# Single and paired swaps in an antibody Fv against a hydrogenase formation chaperone

The target is a HypC/HybG/HupF family hydrogenase formation chaperone.

Target sequence: MCLAVPAKVVEIKDADTLLVDFGGIKREVKSTLLSEKVSVNDYVLVHIGYAMAVVDEEDALETLQLLTEIETYNQNVESFSEEG

Starting Fv, VH then VL, each numbered sequentially: VH: QVQLTESGPGLVAPSQSLSITCTVSGFSDDNDEFHWVRQPPGKGLEWLVVIWDDGDTNYNSALKSRLSISKDNSKSQVFLKMNSLQTDDTAMYYCARFHKRHYWGQGTTLTVSS VL: DIELTQSPATLSVTPGDSVSLSCRASQSVLVGVHWYQQKSHESPRLLIKYDFMRASGIPSRFSGSGSGTDFTLSINSVETEDFGMYFCQQSLGGPYTFGGGTKLEIK

Backbone model:
Amino acid sequence: MCLAVPAKVVEIKDADTLLVDFGGIKREVKSTLLSEKVSVNDYVLVHIGYAMAVVDEEDALETLQLLTEIETYNQNVESFSEEG
Amino acid sequence: QVQLTESGPGLVAPSQSLSITCTVSGFSDDNDEFHWVRQPPGKGLEWLVVIWDDGDTNYNSALKSRLSISKDNSKSQVFLKMNSLQTDDTAMYYCARFHKRHYWGQGTTLTVSS
Amino acid sequence: DIELTQSPATLSVTPGDSVSLSCRASQSVLVGVHWYQQKSHESPRLLIKYDFMRASGIPSRFSGSGSGTDFTLSINSVETEDFGMYFCQQSLGGPYTFGGGTKLEIK
């Protein structure tokens, strides 16, 4: 299973490179595999340093919310284990 | 709401040309792309062509010599032309948007018959 | 061109059964595939995009998975409304292509 994470395009640095925001953490990713055209403020699916697709903002935010819920659950379990 | 509505001639004689129109309503995106896809009766889907808002195009290579796509942004319309129609071009023809959210029109039936 | 091969061609099940539909690509599709349902005389309806993203309004009994060249649509506890045709589609590395479809029918 390939896990891809939505990120917001902050800057198109050049023909092959985007700067994206993963909820406060900015990373450069390669755009050489995109077949869709992309603009600043679009959301892209990122996998292993590559933007793979352009996705609708509502779908991206919904996916990020689900990932955040999983992360919060894991952090709660980890916090209980570490304390106890 | 994005809506895609196809209109076309319905019945066409062999060797004639198809012209069908997709009318797009709702909001648009700077990088929108519009596709034509067809489906012969009882068969699968065949992608034909895409056109982007900037005028770039990409065609199904097997059909490229017979296909032409264009658009009129002022009317929010996308046009498909296909030349030299034969009976095996009989199909439902769909206009679709495969960028971000995916939308399909209701389709328009083309029958190629003498 | 990336060819998509769906199997089985027909899947006969009883409501309540759980099923998996296969889509195999002739070369790697890293971003994954999309899955559509098509009922008789209707336009295709998007179920899953990019393997894992359920489209708005699609019940949670539908899920997708896969990697590389092998992709699966799973339907947990099939309902009577689920019978119809299912297609996979790839949109990475045009031209865009569709699988031949799997017919899900009542046993």

Structures and outcomes alike are computed, not measured: the effects described here are likely, but they remain a structural model's unverified predictions.

## 1. VL Val33Leu and VL Ala55Val

The first step makes two swaps in the starting design, which serves as the first baseline: VL Val33Leu in CDR-L1 and VL Ala55Val in CDR-L2. Computed binding goes up, and both swaps are carried forward in a new baseline. Residue 33 has no lasting target contact before or after, while Val55 gains a light touch on target Asp59. Elsewhere, the salt bridge to target Lys37 passes from VH Asp54 to VH Asp53, and VL Leu30 shifts from target Met52 to His47. The larger Val55 side chain may help slightly, but the pair cannot be separated.

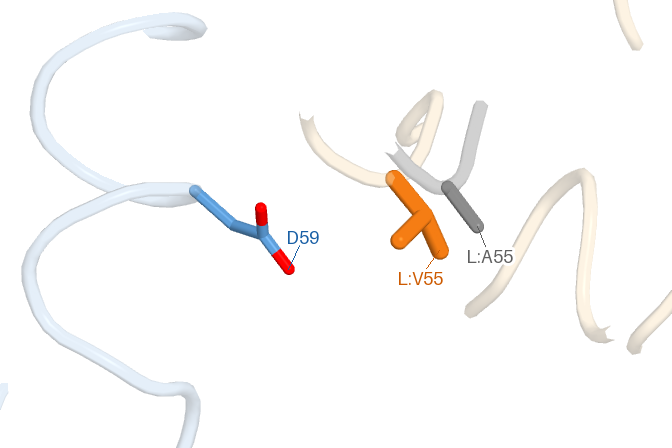
Close-up of VL Ala55Val near target Asp59, with the old side chain in gray, the new one in orange and the target in blue. Dashes in these pictures mark polar contacts in a single prediction; only those that persist from model to model count as bonds in the text.

## 2. VH Lys100His and VL Lys49His

This step replaces two lysines, with VH Lys100His in CDR-H3 and VL Lys49His in the framework. The pair is predicted to be very harmful, and the baseline stays. In the baseline, Lys100 forms a salt bridge with target Asp42 and lies against Val54, Val55 and Asp56, while Lys49 pairs with Asp56 and Asp59. With both histidines, the model finds no trustworthy placement. A likely reason is charge: histidine is mostly neutral at physiological pH, and these target residues include several acids.

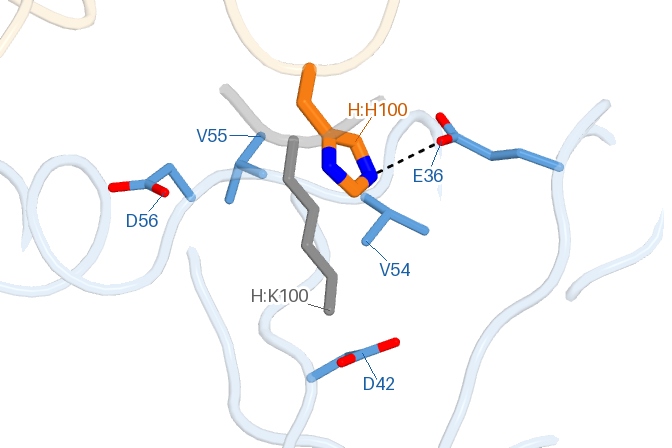
Close-up of VH Lys100His with target Glu36, Asp42, Val54, Val55 and Asp56.

## 3. VH Asn31Asp and VH His99Tyr

Here the swaps are VH Asn31Asp in CDR-H1 and VH His99Tyr in CDR-H3. Predicted binding is essentially unchanged, so the baseline stays. Asn31 rests on target Lys37, a contact Asp31 does not keep in this model. Tyr99 still lies against Glu36 and Val54, but its side chain now hydrogen-bonds to the backbone of Lys37 instead of to Glu36. Tyrosine, also aromatic and polar, probably preserves much of what histidine does here.

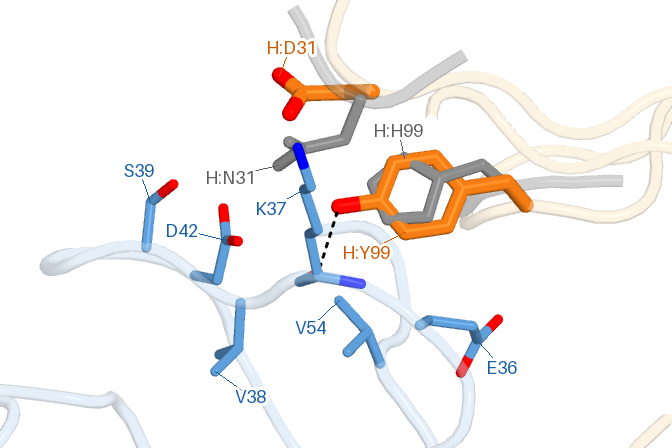
Close-up of VH His99Tyr and VH Asn31Asp with target Glu36, Lys37, Val38, Ser39, Asp42 and Val54.

## 4. VH Trp52Ser and VH His102Tyr

VH Trp52Ser in CDR-H2 is paired with VH His102Tyr in CDR-H3. By the model, the result is about as likely to bind as the baseline, which is retained. Trp52 only grazes target Ser35, and Ser52 loses even that; residue 102 has no lasting contact in either form. The salt bridge from VH Asp53 to Lys37 also disappears. The small change in score-relevant contact at residue 52 may explain why so large a reduction in side-chain size costs so little.

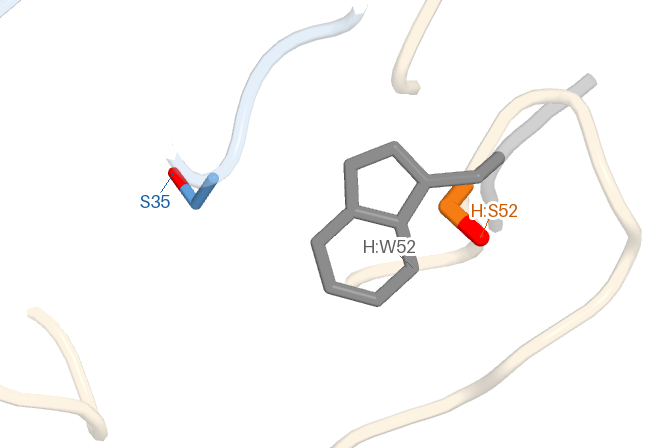
Close-up of VH Trp52Ser with target Ser35.

## 5. VH Asn31Leu and VL Val55Tyr

This step joins VH Asn31Leu in CDR-H1 to VL Val55Tyr in CDR-L2. Predicted affinity neither clearly increases nor decreases, and the baseline stands. Leu31 loses the contact with target Lys37, and Tyr55 touches Asp59 as lightly as Val55 does. Around them, VH Asp53 gives up its salt bridge with Lys37, while the VH Asp32 side chain gains a hydrogen bond to that residue's backbone. VL Ser56 loses its hydrogen bond to Glu62. These gains and losses may roughly cancel.

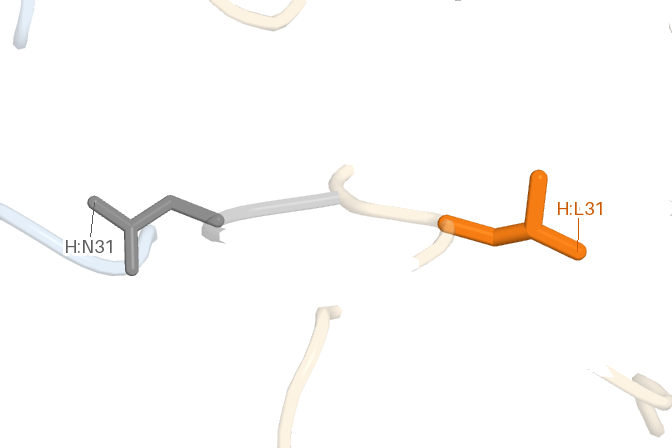
Close-up of VH Asn31Leu, the old binder laid onto the new pose, with no target residue close enough to be drawn.

## 6. VH Lys100Ser and VL Ser56Lys

The swaps are VH Lys100Ser in CDR-H3 and VL Ser56Lys in CDR-L2. Computed binding goes down sharply, leaving the baseline in place. Ser56 normally sits against target Glu58 and hydrogen-bonds to Asp59 and Glu62, with its backbone also bonding to Asp59. The new pair has no reliable pose, so its contacts cannot be read. Short, neutral Ser100 cannot replace the lysine's salt bridge with Asp42, a plausible contributor, though Ser56Lys may share the blame.

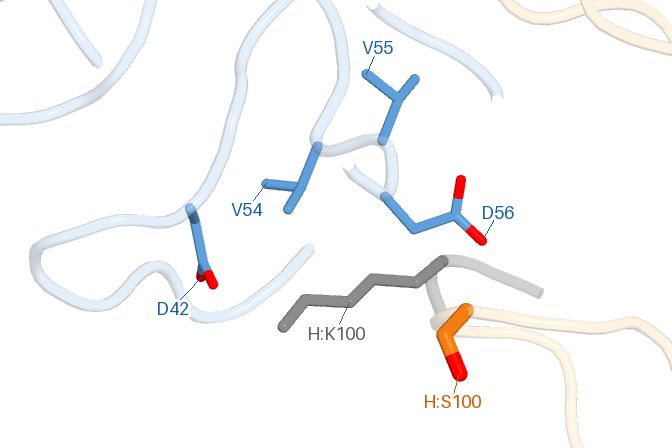
Close-up of VH Lys100Ser with target Asp42, Val54, Val55 and Asp56.

## 7. VH Lys100Asn and VL Ser56Asn

Both positions change again, now as VH Lys100Asn and VL Ser56Asn. The double swap is far less likely to bind, by the model, and is not carried forward. Once more no dependable pose emerges to show what the new side chains touch. Asparagine is polar but uncharged, so the loss of Lys100's positive charge beside target Asp42 is again a reasonable suspect, without being isolated from the change at Ser56.

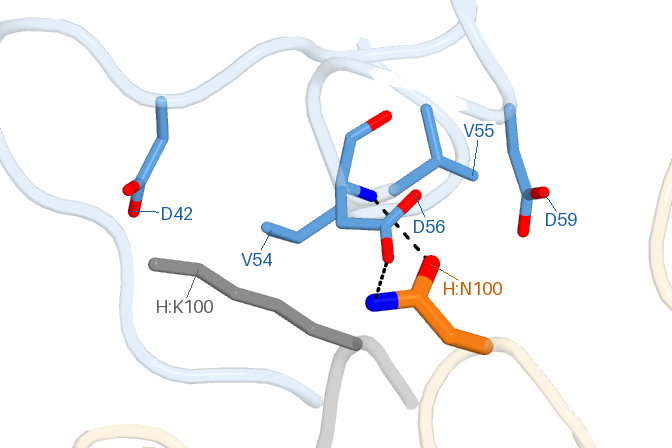
Close-up of VH Lys100Asn with target Asp42, Val54, Val55, Asp56 and Asp59.

## 8. VL Tyr50Trp and VL Phe52Met

Two aromatic residues of CDR-L2 change in this step: VL Tyr50Trp and VL Phe52Met. Predicted binding is reduced, and the baseline remains. Trp50 keeps target Leu45 and Ala53 but exchanges Val55 for Met52. VL Met52 leaves Ala4 and Thr63, making only slight contact with Leu3 and Leu67. VL Val31 also loses Ala4. The weaker contact at VL residue 52 may matter, since methionine lacks phenylalanine's aromatic ring, but the pair leaves this unresolved.

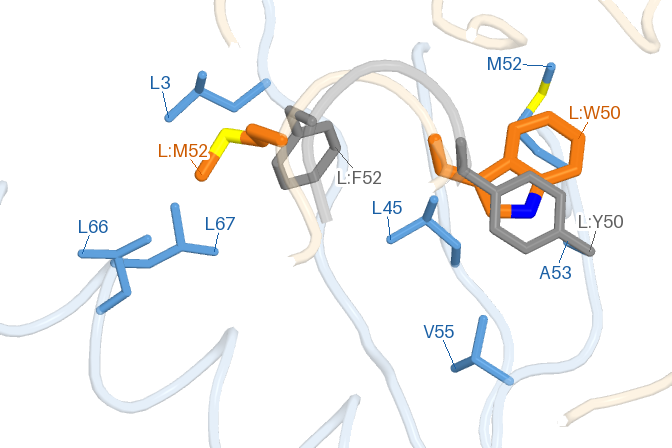
Close-up of VL Tyr50Trp and VL Phe52Met with target Leu3, Leu45, Met52, Ala53, Val55, Leu66 and Leu67.

## 9. VH His99Arg and VL Lys49Ser

VH His99Arg in CDR-H3 accompanies VL Lys49Ser in the framework. Together they are predicted to be harmless, giving no clear gain, and the baseline is kept. Arg99 forms a salt bridge with target Glu36, and its side chain hydrogen-bonds to the Lys37 backbone. Ser49 loses the lysine's salt bridges with Asp56 and Asp59, although VH Arg101 now pairs with Asp59. The added positive charge at residue 99 may offset the one removed at residue 49.

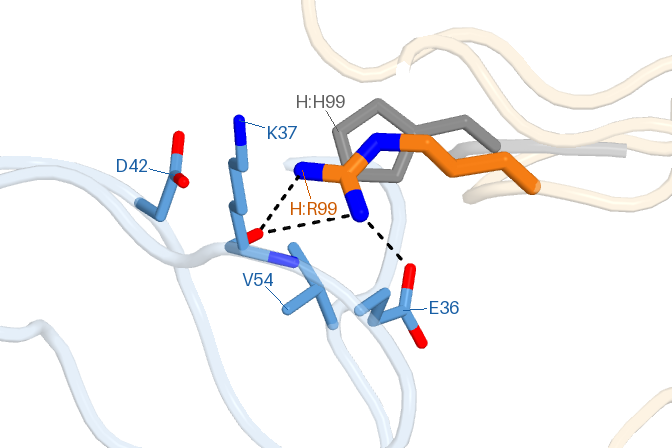
Close-up of VH His99Arg with target Glu36, Lys37, Asp42 and Val54.

## 10. VL Arg54Lys and VL Ser56Leu

Both swaps fall in CDR-L2: VL Arg54Lys and VL Ser56Leu. Predicted affinity decreases, so neither enters the baseline. Lys54 loses a faint contact with target Asp59. Leu56 only brushes Glu58, Asp59 and Glu62, without the hydrogen bonds of Ser56. VL Lys49 also loses its salt bridge with Asp56, and VL Met53 its contact with Thr63. Leucine's nonpolar side chain cannot hydrogen-bond to these acidic neighbors, which probably contributes.

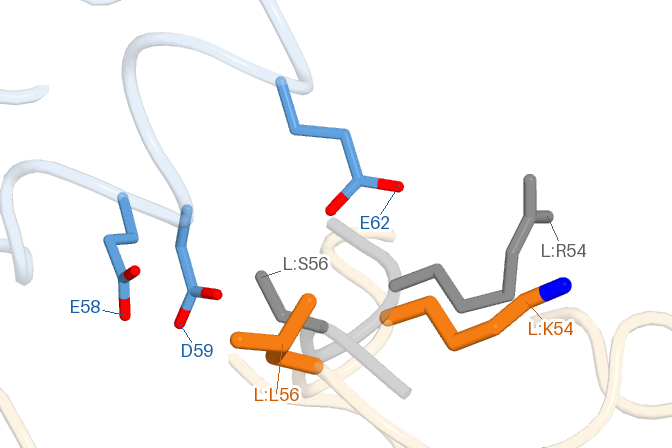
Close-up of VL Ser56Leu and VL Arg54Lys with target Glu58, Asp59 and Glu62.

## 11. VH His99Asn and VL Met53Asn

This step introduces asparagine twice, as VH His99Asn in CDR-H3 and VL Met53Asn in CDR-L2. The pair is much less likely to bind, by the model, and the baseline holds. Met53 lies against target Leu45, Val55, Asp59 and Thr63, while His99 contacts Glu36 and Val54. No credible pose survives the double swap. Asparagine is a poor substitute for methionine's hydrophobic contact, one possible reason for the loss.

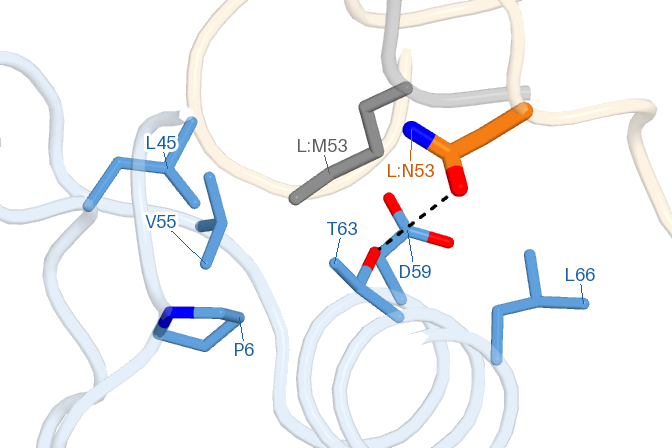
Close-up of VL Met53Asn with target Pro6, Leu45, Val55, Asp59, Thr63 and Leu66.

## 12. VH Asn31Ser and VH Lys100Ala

The swaps are VH Asn31Ser in CDR-H1 and VH Lys100Ala in CDR-H3. Computed binding goes down, and the baseline is unchanged. Ser31 has no lasting contact with the target. Ala100 still touches Asp56 but loses Val54, Val55 and the salt bridge with Asp42. Alanine's small, uncharged side chain likely explains part of the drop, though both swaps are present.

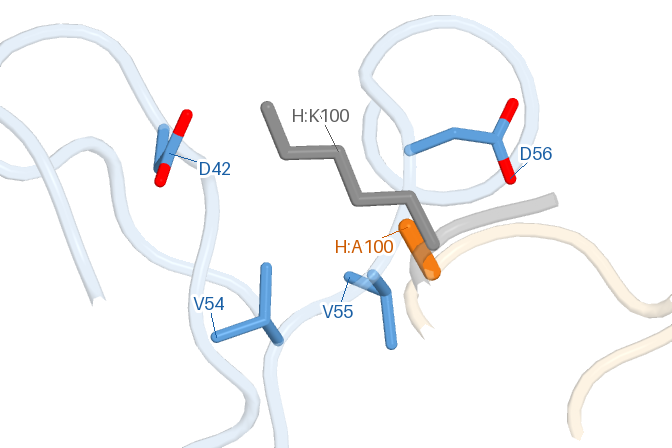
Close-up of VH Lys100Ala with target Asp42, Val54, Val55 and Asp56.

## 13. VH Lys100Tyr and VL Met53Leu

VH Lys100Tyr in CDR-H3 is tested with VL Met53Leu in CDR-L2. Predicted binding is strongly reduced, and the baseline persists. The model again gives no pose firm enough to interpret. Tyrosine supplies size but not lysine's positive charge, which may leave target Asp42 without its partner. Whether Leu53 is tolerated cannot be judged from this pair.

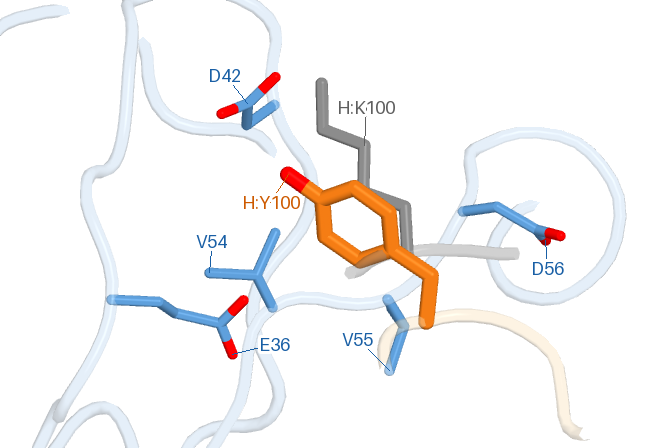
Close-up of VH Lys100Tyr with target Glu36, Asp42, Val54, Val55 and Asp56.

## 14. VH Asn31Asp and VL Leu30Ile

VH Asn31Asp returns, now with VL Leu30Ile in CDR-L1. The pair is predicted to be helpful, and both swaps join a new baseline. Asp31 keeps the contact with target Lys37, and Ile30 keeps the one with His47; VL Val31 additionally reaches Leu45. A negative charge near Lys37 is a plausible benefit, but the same swap brings no clear gain alongside His99Tyr, so the credit remains shared.

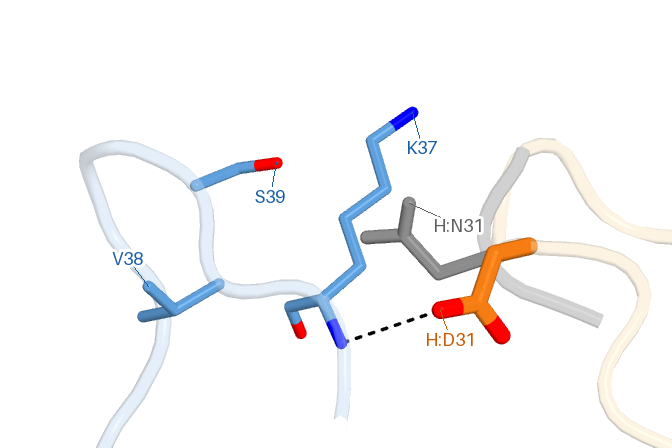
Close-up of VH Asn31Asp with target Lys37, Val38 and Ser39.

## 15. VH Trp52Tyr and VL Val55Tyr

This step places tyrosine at two sites, through VH Trp52Tyr in CDR-H2 and VL Val55Tyr in CDR-L2. Predicted affinity decreases, and the baseline stays as it is. Tyr52 actually makes fuller contact with target Ser35 than Trp52 does, and Tyr55 keeps the light touch on Asp59. VL Ser56 loses its hydrogen bond to Glu62, but the same loss accompanies an unchanged result in step 5. The contacts do not explain the drop.

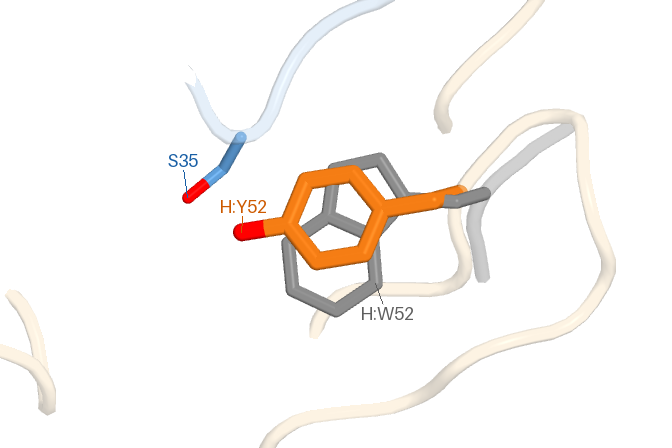
Close-up of VH Trp52Tyr with target Ser35.

## 16. The final design and what the target favors

The best design overall is the baseline from step 14, carrying VH Asn31Asp with VL Leu30Ile, Val33Leu and Ala55Val. Its predicted binding is far better than the starting design's, with moderate confidence in the modelled interface.

Final Fv, VH then VL: VH: QVQLTESGPGLVAPSQSLSITCTVSGFSDDDDEFHWVRQPPGKGLEWLVVIWDDGDTNYNSALKSRLSISKDNSKSQVFLKMNSLQTDDTAMYYCARFHKRHYWGQGTTLTVSS VL: DIELTQSPATLSVTPGDSVSLSCRASQSVIVGLHWYQQKSHESPRLLIKYDFMRVSGIPSRFSGSGSGTDFTLSINSVETEDFGMYFCQQSLGGPYTFGGGTKLEIK

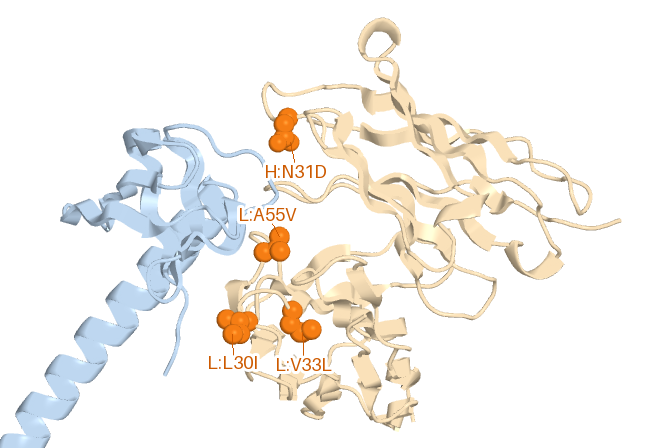
The whole final complex, with the target in pale blue, the binder in pale orange and the side chains that differ from the start as orange spheres.

The predictions favor a positively charged CDR-H3 facing the target's acids. VH Lys100 is the clearest case: histidine, serine, asparagine, alanine and tyrosine all accompany losses, though always beside a second swap. Keeping lysine there, opposite Asp42, is the safest reading. VH Arg101, never changed, pairs with Asp56 and Glu58. VH residue 99 looks more flexible, accepting tyrosine or arginine near Glu36, while asparagine appears only in a failed pair.

In VL, the modelled interface favors hydrophobic side chains at residues 30, 31 and 53 and aromatic ones at 50 and 52, against a surface that includes Ala4, Leu45, Ala53 and Val55. Small polar replacements at Met53 are best avoided. Ser56 suits its acidic surroundings through hydrogen bonds, and every replacement tried there accompanies a loss. Lys49 is useful but perhaps replaceable when positive charge is added elsewhere.

Near target Lys37, acidic VH side chains are reasonable, with Asp31 promising but unproven alone. VH Trp52 contributes little visible contact, yet its replacements give mixed results. VH Glu33 remains close to target Glu36, a like-charge pairing that a binder would generally do better to avoid, although no step tests it.